Reshaping a nanobody against a MafI family immunity protein

The nanobody covers a patch of helices and loops on its target, a MafI family immunity protein from an unclassified Pseudomonas. Acidic side chains lie there alongside alanines, tyrosines and histidines.

Target sequence: MHHRNKDLRADFIEVLDEVSTLMSMAYEQLGPVPEDHALAQAGLENGREAVLDYVDHNEASLAFEHLLYMIDEPPLVISKKCRVVLARIATTLEMPFNE

Starting nanobody sequence: QVQLVESGGGPVEAGGSLRLSCAASGRTSIIFAMAWFRQAPGKEREFLSVLRGVRGTTSIADSVKGRFTMSRDPAKITVYLQMNGLKPEDTAVYYCAAARRPRGRYYTEPEDYDDWGQGTQVTVSS

Computed backbone of the complex, before any changes:
């Protein structure tokens, strides 16, 4: 029934699965988080919930922006496969994305 | 999308204490920071304290450091401001605010916040 919506949500989940794993690893490697560190910023550690909330409220553009924030701010080094899925999300949403 | 309800204000004698509460409801999954501000008559809103992120990192304004403490309930949808050693100068309307988008690290400006409560009056008598 809403194939584009289900496909889009599945793409977000695929990226979030990798991004959440990488995010957890970043926090684990750092240990205690200094107040002035990039990882002290809000919306990184629990960003998966926020991204999916945006998707589920028909705010996929905000979801994509938040997902890019999660990738860029630490920064995270994501796989080529993950970048391909991100490009597909960007195309679906008609948003810019630098591979 | 987020509703904030403050409570716990009222009259108090100088030297006394109050604990303010702010309960958040609605789309709380996209709340990235919660803060307390106050506004005395004829003045601009003054930042007091912010609690941000999953770990609840807090910052508190120098003007109230040592007297005011911000905390969060374990369910993470209610924040508190414990105010000790109250002075007549603390008389103000106290506001709770929530940020629904990341705004850098500081969150000390009213423009950083998307949702505000109606405020609760604190009146400190001498």
């Amino acid at each position: 029934m809403h194939h584009r919506n289900k496909d889009l949500r599945a793409d977000f989940i695929e990226v979030l699965d990798e991004v959440s794993t990488l995010m957890s690893m970043a926090y684990e490697q750092l240990g205690p988080v200094p107040e002035d560190h990039a990882l002290a910023q809000a919306g990184l550690e629990n960003g998966r919930e926020a991204v999916l909330d945006y998707v589920d409220h028909n705010e996929a553009s905000l979801a994509f922006e938040h997902l890019l924030y999660m990738i860029d701010e630490p920064p995270l080094v994501i796989s080529k496969k993950c970048r391909v899925v991100l490009a597909r999300i960007a195309t679906t949403l008609e948003m810019p994305f630098n591979e | 999308q987020v509703q904030l309800v403050e409570s716990g204000g009222g009259p108090v004698e100088a030297g006394g204490s109050l604990r303010l509460s702010c309960a958040a409801s609605g789309r709380t999954s996209i709340i990235f920071a919660m803060a307390w501000f106050r506004q005395a008559p004829g003045k601009e809103r003054e930042f007091l304290s912010v609690l941000r992120g999953v770990r609840g990192t807090t910052s508190i304004a120098d003007s109230v450091k040592g007297r005011f403490t911000m905390s969060r309930d374990p369910a993470k949808i209610t924040v508190y401001l414990q105010m000790n050693g109250l002075k007549p100068e603390d008389t103000a309307v106290y506001y709770c605010a929530a940020a629904r988008r990341p705004r850098g690290r500081y969150y000390t400006e009213p423009e950083d916040y998307d949702d505000w409560g109606q405020g609760t009056q604190v009146t400190v008598s001498s």

Every structure and outcome here is predicted, and none is measured. Residues are numbered sequentially along each chain, not by an antibody scheme. Substitutions are always in the nanobody, within its binding loops CDR1, CDR2 and CDR3. Each mutant is compared with the parent sequence, meaning the best design so far.

The first mutant changes Ile30 to Leu in CDR1, with Arg52 to His and Ser59 to Met in CDR2. Ile30 rests against the target's Ala50, Asp53 and Tyr54, while target Glu35 forms a salt bridge with Arg52 and a hydrogen bond with Ser59. The modelled interface deteriorates, and no reliable pose emerges. Removing both polar partners of Glu35 is a plausible cause, though the leucine may also contribute.

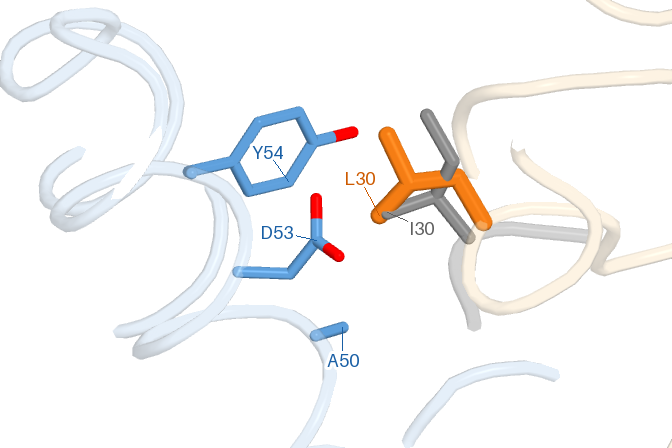
Ile30 to Leu, with the old side chain in gray, the new one in orange and target Ala50, Asp53 and Tyr54 in blue. Dashes in these pictures mark polar contacts in a single prediction; the discussion ignores those that don't recur across predictions.

In CDR3, Tyr107 to Gln replaces a ring that only grazes target Ala42. This mutant scores below the parent sequence and cannot be placed with confidence. So faint a contact does not readily explain the result.

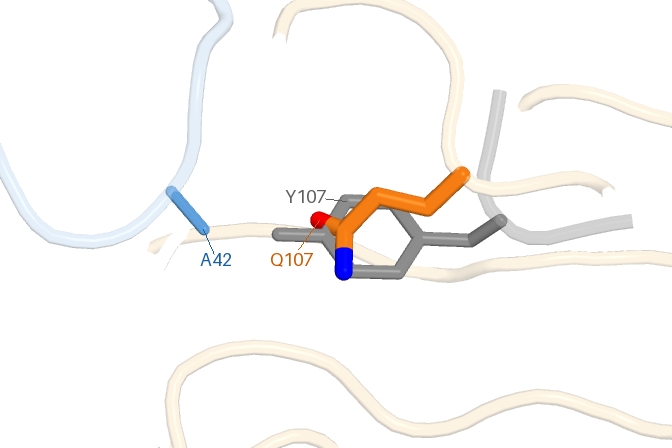
Tyr107 to Gln beside target Ala42.

Arg27 to Tyr alters a CDR1 residue that forms salt bridges with target Asp53 and Glu59 and leans on His57. The substitution is predicted to be severely damaging, leaving the binding geometry uncertain. Tyrosine could still stack on a histidine, but it lacks the positive charge that probably suits these carboxylates.

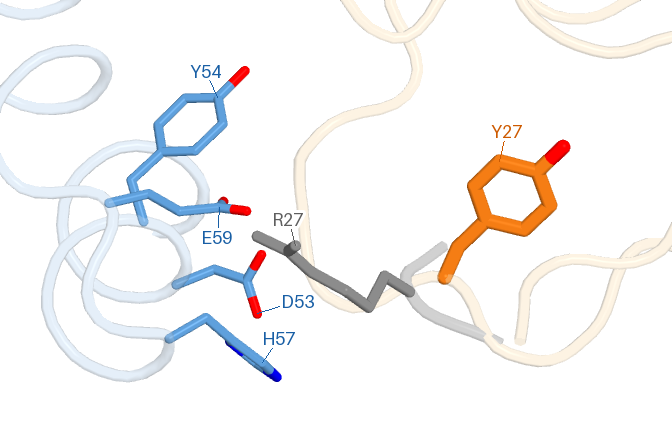
Arg27 to Tyr, overlaid on the parent pose, with target Asp53, Tyr54, His57 and Glu59.

Phe32 to Tyr adds a hydroxyl to a CDR1 ring nestled against target Ala42, Gly43, Ala50 and His66. The change is computed to be unfavorable. No dependable pose results, but the hydroxyl may crowd the site or be buried without a partner.

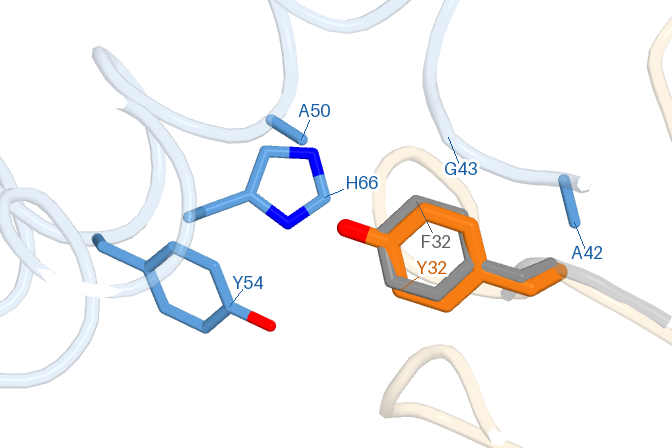
Phe32 to Tyr among target Ala42, Gly43, Ala50, Tyr54 and His66.

Phe32 to Ala cuts the same side chain back to a methyl group. The mutant scores below the parent sequence, with its placement unresolved. Together with the tyrosine result, this suggests that the site needs some nonpolar bulk.

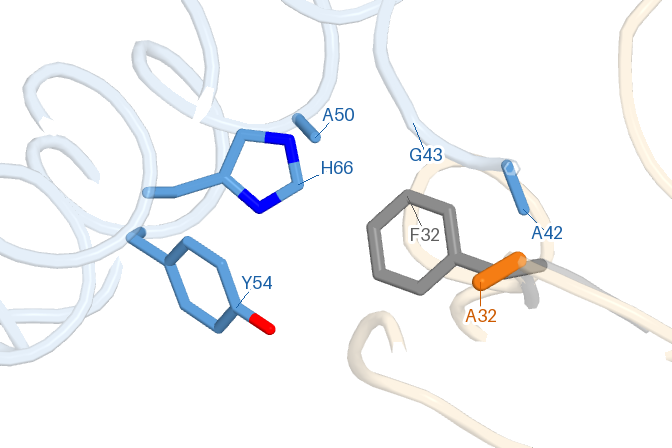
Phe32 to Ala among target Ala42, Gly43, Ala50, Tyr54 and His66.

The next mutant combines Ile30 to Thr with Arg100 to Pro and Arg105 to Lys in CDR3. Ile30 lies against target Ala50, Asp53 and Tyr54, and the backbone of Arg100 hydrogen bonds to that tyrosine. Arg105 brushes target Glu35, Asp36, His37 and Gln41. The modelled interface deteriorates sharply, with no trustworthy pose. Threonine offers less nonpolar surface and proline has no backbone NH to donate, so either could be responsible.

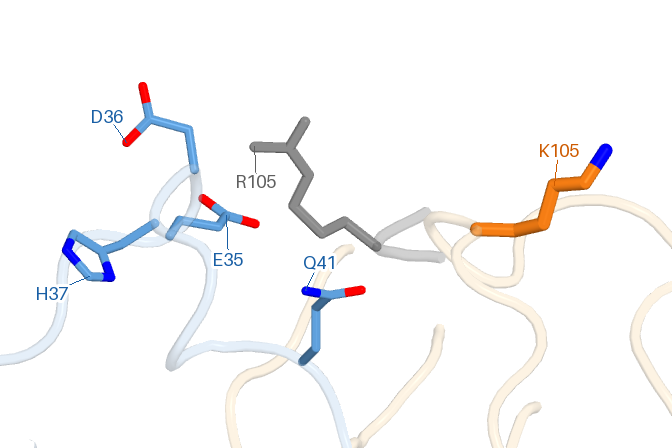
Arg105 to Lys, overlaid on the parent pose, with target Glu35, Asp36, His37 and Gln41.

Ser29 to Glu in CDR1 comes with Pro102 to Ala and Tyr107 to Asn in CDR3. Ser29 touches target Glu49 and hydrogen bonds to Asp53, Pro102 sits against target His66 and Tyr69, and Tyr107 grazes target Ala42. The set is computed to be highly unfavorable, and its contacts cannot be assigned. A glutamate between acidic residues may be repelled, although the other changes also remove rings from the interface.

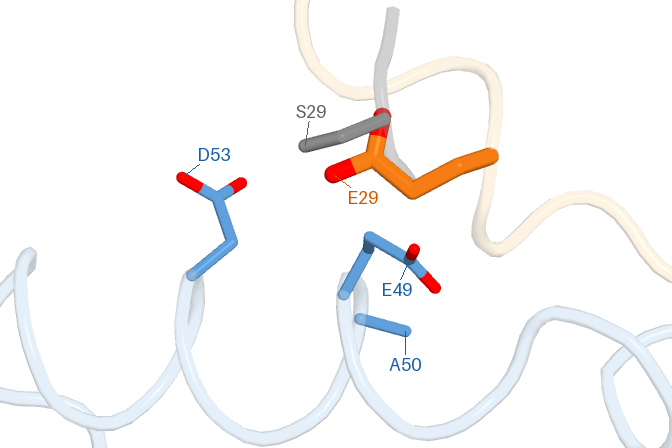
Ser29 to Glu near target Glu49, Ala50 and Asp53.

Thr57 to Gly removes a CDR2 side chain that lightly touches target Glu35. The modelled interface improves, and this mutant becomes the parent sequence. Gly57 makes no lasting contact itself. Nearby Arg52 trades its salt bridge with target Glu35 for a hydrogen bond to the backbone of target Ala40. Arg27 and Ser29 settle against target Asp53, though Ser29 gives up its hydrogen bond there and its contact with target Glu49. Glycine's flexibility may let the loops seat differently.

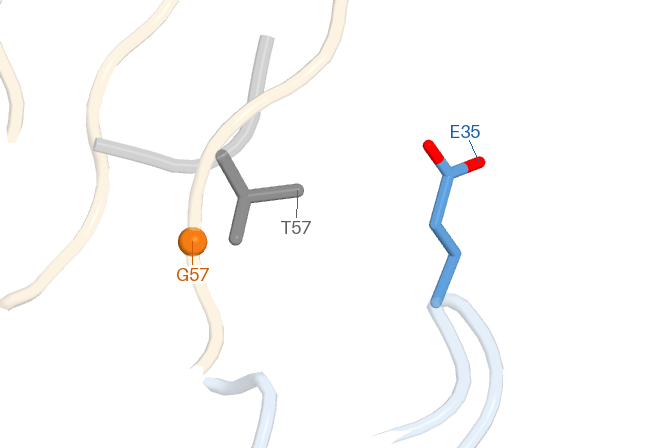
Thr57 to Gly beside target Glu35.

Ile31 to Val and Phe32 to Leu in CDR1 are joined by Val54 to Lys in CDR2. Ile31 has no consistent contact, Phe32 lies on target Ala42, Gly43, Ala50 and His66, and the Val54 backbone hydrogen bonds to target Glu45. The combination is predicted to be advantageous, and all three enter the parent sequence. Val31 stays clear of the target, Leu32 keeps the ring's contacts except Ala50, and Lys54 retains the backbone bond while also lying against Glu45. A positive charge near this acidic loop may help, but no substitution can be credited alone.

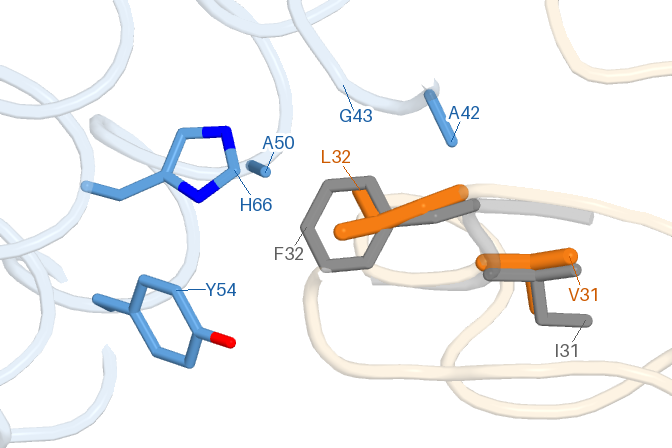
Phe32 to Leu and Ile31 to Val, with target Ala42, Gly43, Ala50, Tyr54 and His66.

Another mutant carries Ile30 to His, Lys54 to Ser and Gly57 to Met. Ile30 covers target Ala50, Asp53 and Tyr54, Lys54 engages target Glu45, and Gly57 has no regular partner. It scores far below the parent sequence, without a credible pose. Poorer nonpolar packing, a lost charge and a stiffer CDR2 are all possible reasons.

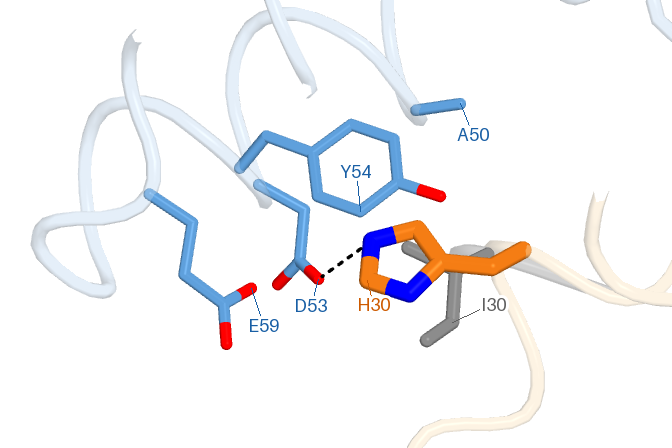
Ile30 to His near target Ala50, Asp53, Tyr54 and Glu59.

Lys54 to Arg and Ser59 to Asn are tried with Gly104 to Tyr in CDR3. Lys54 lies along target Glu45, while Ser59 and Gly104 skim target Glu35 and Gln41, respectively. The result is computed to be strongly unfavorable. Arg54 keeps only the backbone bond, and Asn59 remains marginal. Tyr104 reaches target Glu73, Tyr106 meets target Asp36 and the Arg100 backbone bonds to target Tyr54, but Arg105 leaves target Gln41. These mixed changes do not explain so large a decline.

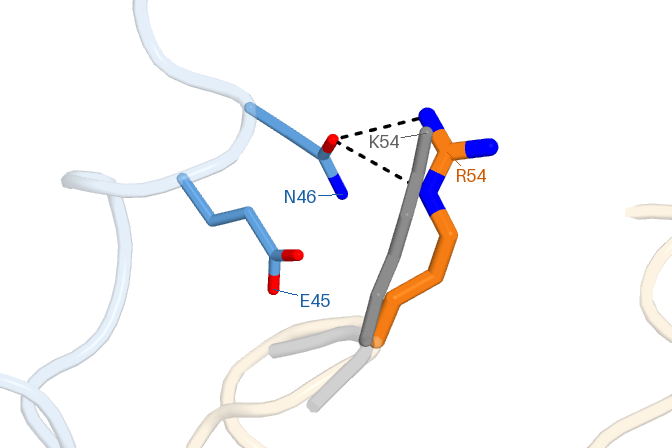
Lys54 to Arg beside target Glu45 and Asn46.

Pro102 to Thr replaces the CDR3 ring that rests on target His66 and Tyr69. The modelled interface deteriorates greatly. Thr102 still touches Tyr69 and now hydrogen bonds to His66, while Arg100 gains a backbone bond to target Tyr54 and Leu32 loses target Ala42. Proline's rigidity and nonpolar ring probably matter more than the added hydrogen bonds.

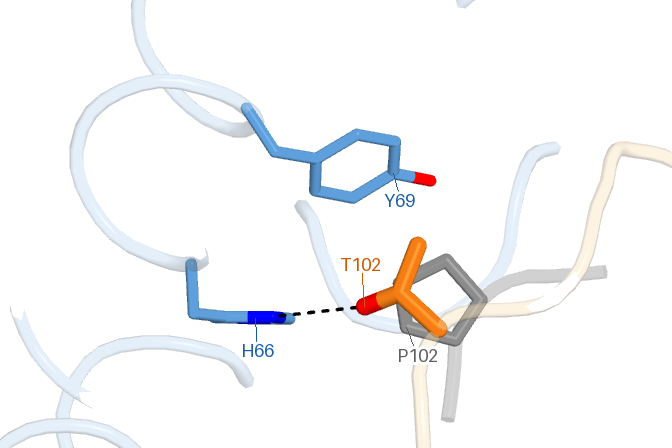
Pro102 to Thr against target His66 and Tyr69.

Arg55 to Gly in CDR2 is combined with Gly57 to Thr and Arg105 to Pro. Arg55 leans on target Tyr27 and holds target Glu45 through packing, a salt bridge and a backbone hydrogen bond. Gly57 has no stable contact, and Arg105 bonds to the backbone of target Asp36 and touches Gln41. The mutant is predicted to be damaging to binding. Thr57 meets target Ala40, but Gly55 disengages and Pro105 only skims the surface. Losing the arginine contacts is the likely cost.

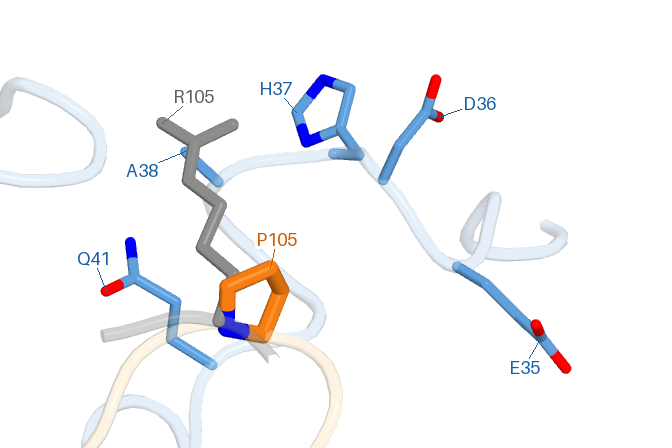
Arg105 to Pro near target Glu35, Asp36, His37, Ala38 and Gln41.

Next come Leu32 to Ile, Gly53 to Leu in CDR2, and Arg105 to Lys. Leu32 contacts target Ala42, Gly43 and His66, Gly53 just reaches target Glu45, and Arg105 spans target Asp36 and Gln41. This set scores far below the parent sequence. Ile32 loses His66, Lys105 keeps only Gln41, and Leu53 brushes target Ala42, Gly43 and Asn46. Val31 and Arg100 gain backbone bonds to target Asn46 and Tyr54, respectively. Isoleucine's branching near the backbone may fit poorly, or leucine may strain CDR2.

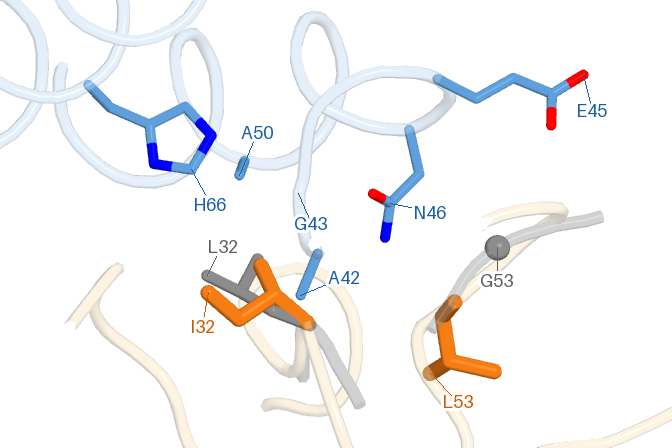
Leu32 to Ile and Gly53 to Leu, with target Ala42, Gly43, Glu45, Asn46 and His66.

Arg105 to Lys is then made alone, at the same contacts with target Asp36 and Gln41. It is predicted to be tolerated, with essentially no change, and the parent sequence keeps arginine. Lys105 preserves the hydrogen bond and lies against target Asp36, His37 and Gln41, while Lys54 loses its packing against target Glu45. Either long cation seems to suit this loop, which points to position 32 or 53 in the preceding mutant.

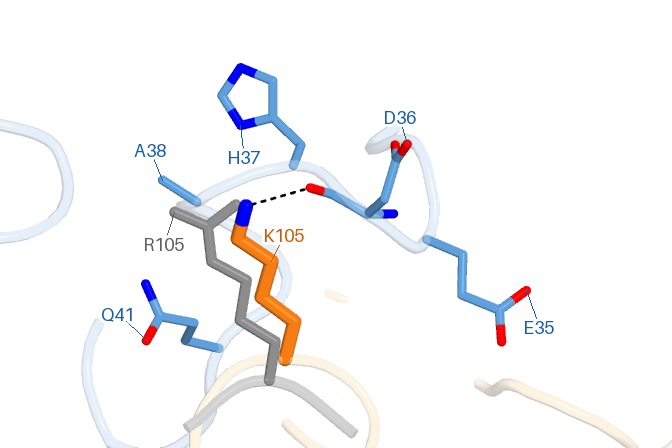
Arg105 to Lys near target Glu35, Asp36, His37, Ala38 and Gln41.

Arg100 to His changes a residue now only in glancing contact with target Tyr54. The mutant scores about level with the parent sequence and is not kept. His100 makes a backbone hydrogen bond to that tyrosine, and target Ala50 exchanges its contact with Ile30 for a backbone bond to Ser29. The arginine side chain appears to contribute little here.

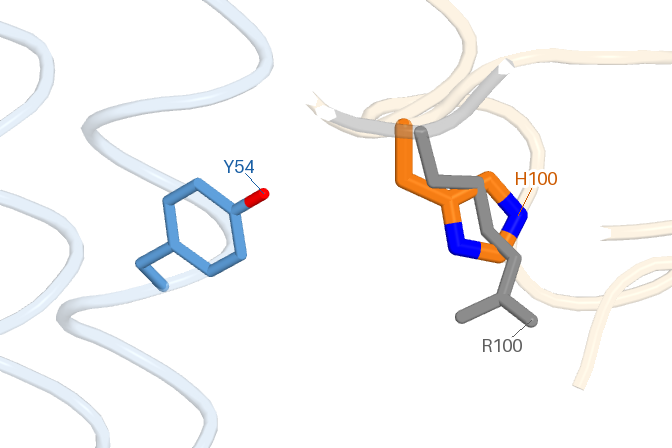
Arg100 to His beside target Tyr54.

Ser59 to Arg is paired with Tyr106 to Arg and Tyr107 to Gln in CDR3. Ser59 grazes target Glu35, Tyr106 has no persistent contact, and Tyr107 now rests on target Ala42. The modelled interface improves, and all three join the parent sequence. Arg59 forms salt bridges with target Glu35 and Asp36, lying along Glu35 and bonding to its backbone. Arg106 and Gln107 only brush target Asp36 and Ala42, respectively, while Leu32 loses its packing against target Ala42 and Lys54 against target Glu45. Charge pairing by Arg59 is a plausible reason, since Gln107 alone is unfavorable in the starting design, but it is not tested separately.

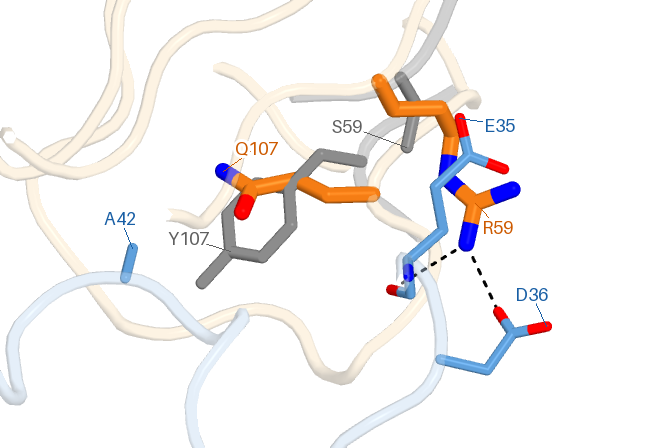
Ser59 to Arg and Tyr107 to Gln, with target Glu35, Asp36 and Ala42.

Arg55 to Asp is made together with Gly104 to Thr and Gln107 to Asp. Arg55 holds target Tyr27 and Glu45, while Gly104 and Gln107 lightly touch target Gln41 and Ala42, respectively. The combination is predicted to be very damaging, and no clear pose is found. Reversing the charge opposite Glu45 probably turns attraction into repulsion, which the second aspartate may compound.

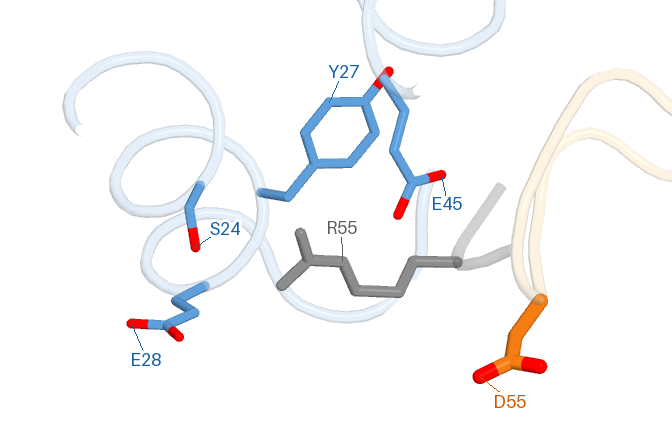
Arg55 to Asp, overlaid on the parent pose, with target Ser24, Tyr27, Glu28 and Glu45.

The best design overall carries Ile31 to Val, Phe32 to Leu, Val54 to Lys, Thr57 to Gly, Ser59 to Arg, Tyr106 to Arg and Tyr107 to Gln. It scores far above the starting nanobody, and its interface is predicted with confidence.

Final nanobody sequence: QVQLVESGGGPVEAGGSLRLSCAASGRTSIVLAMAWFRQAPGKEREFLSVLRGKRGGTRIADSVKGRFTMSRDPAKITVYLQMNGLKPEDTAVYYCAAARRPRGRRQTEPEDYDDWGQGTQVTVSS

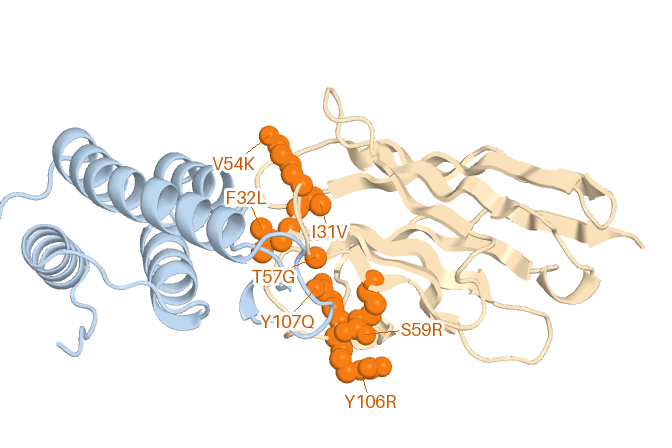
The final complex, with the target in pale blue, the nanobody in pale orange and side chains that differ from the start as orange spheres.

Against this target, the predictions favor positive charges arranged around a compact nonpolar center. The binder's Arg27 pairs with target Asp53 and Glu59, its Arg55 with target Glu45, and its Arg59 with target Glu35 and Asp36. Either arginine or lysine at binder position 105 can reach the backbone of target Asp36. At the center, the models favor Ile30 against target Ala50 and Tyr54, leucine or phenylalanine at position 32 against target Gly43 and His66, and Pro102 against target His66 and Tyr69. Glycine is preferred at binder position 57 even without a contact of its own.

The predictions argue against removing the charge at position 27, putting alanine or tyrosine at 32, or trading the proline at 102 for a hydrogen bond. They also disfavor acidic side chains facing the target's carboxylates, as at binder positions 29 and 55, although that evidence comes only from combined substitutions.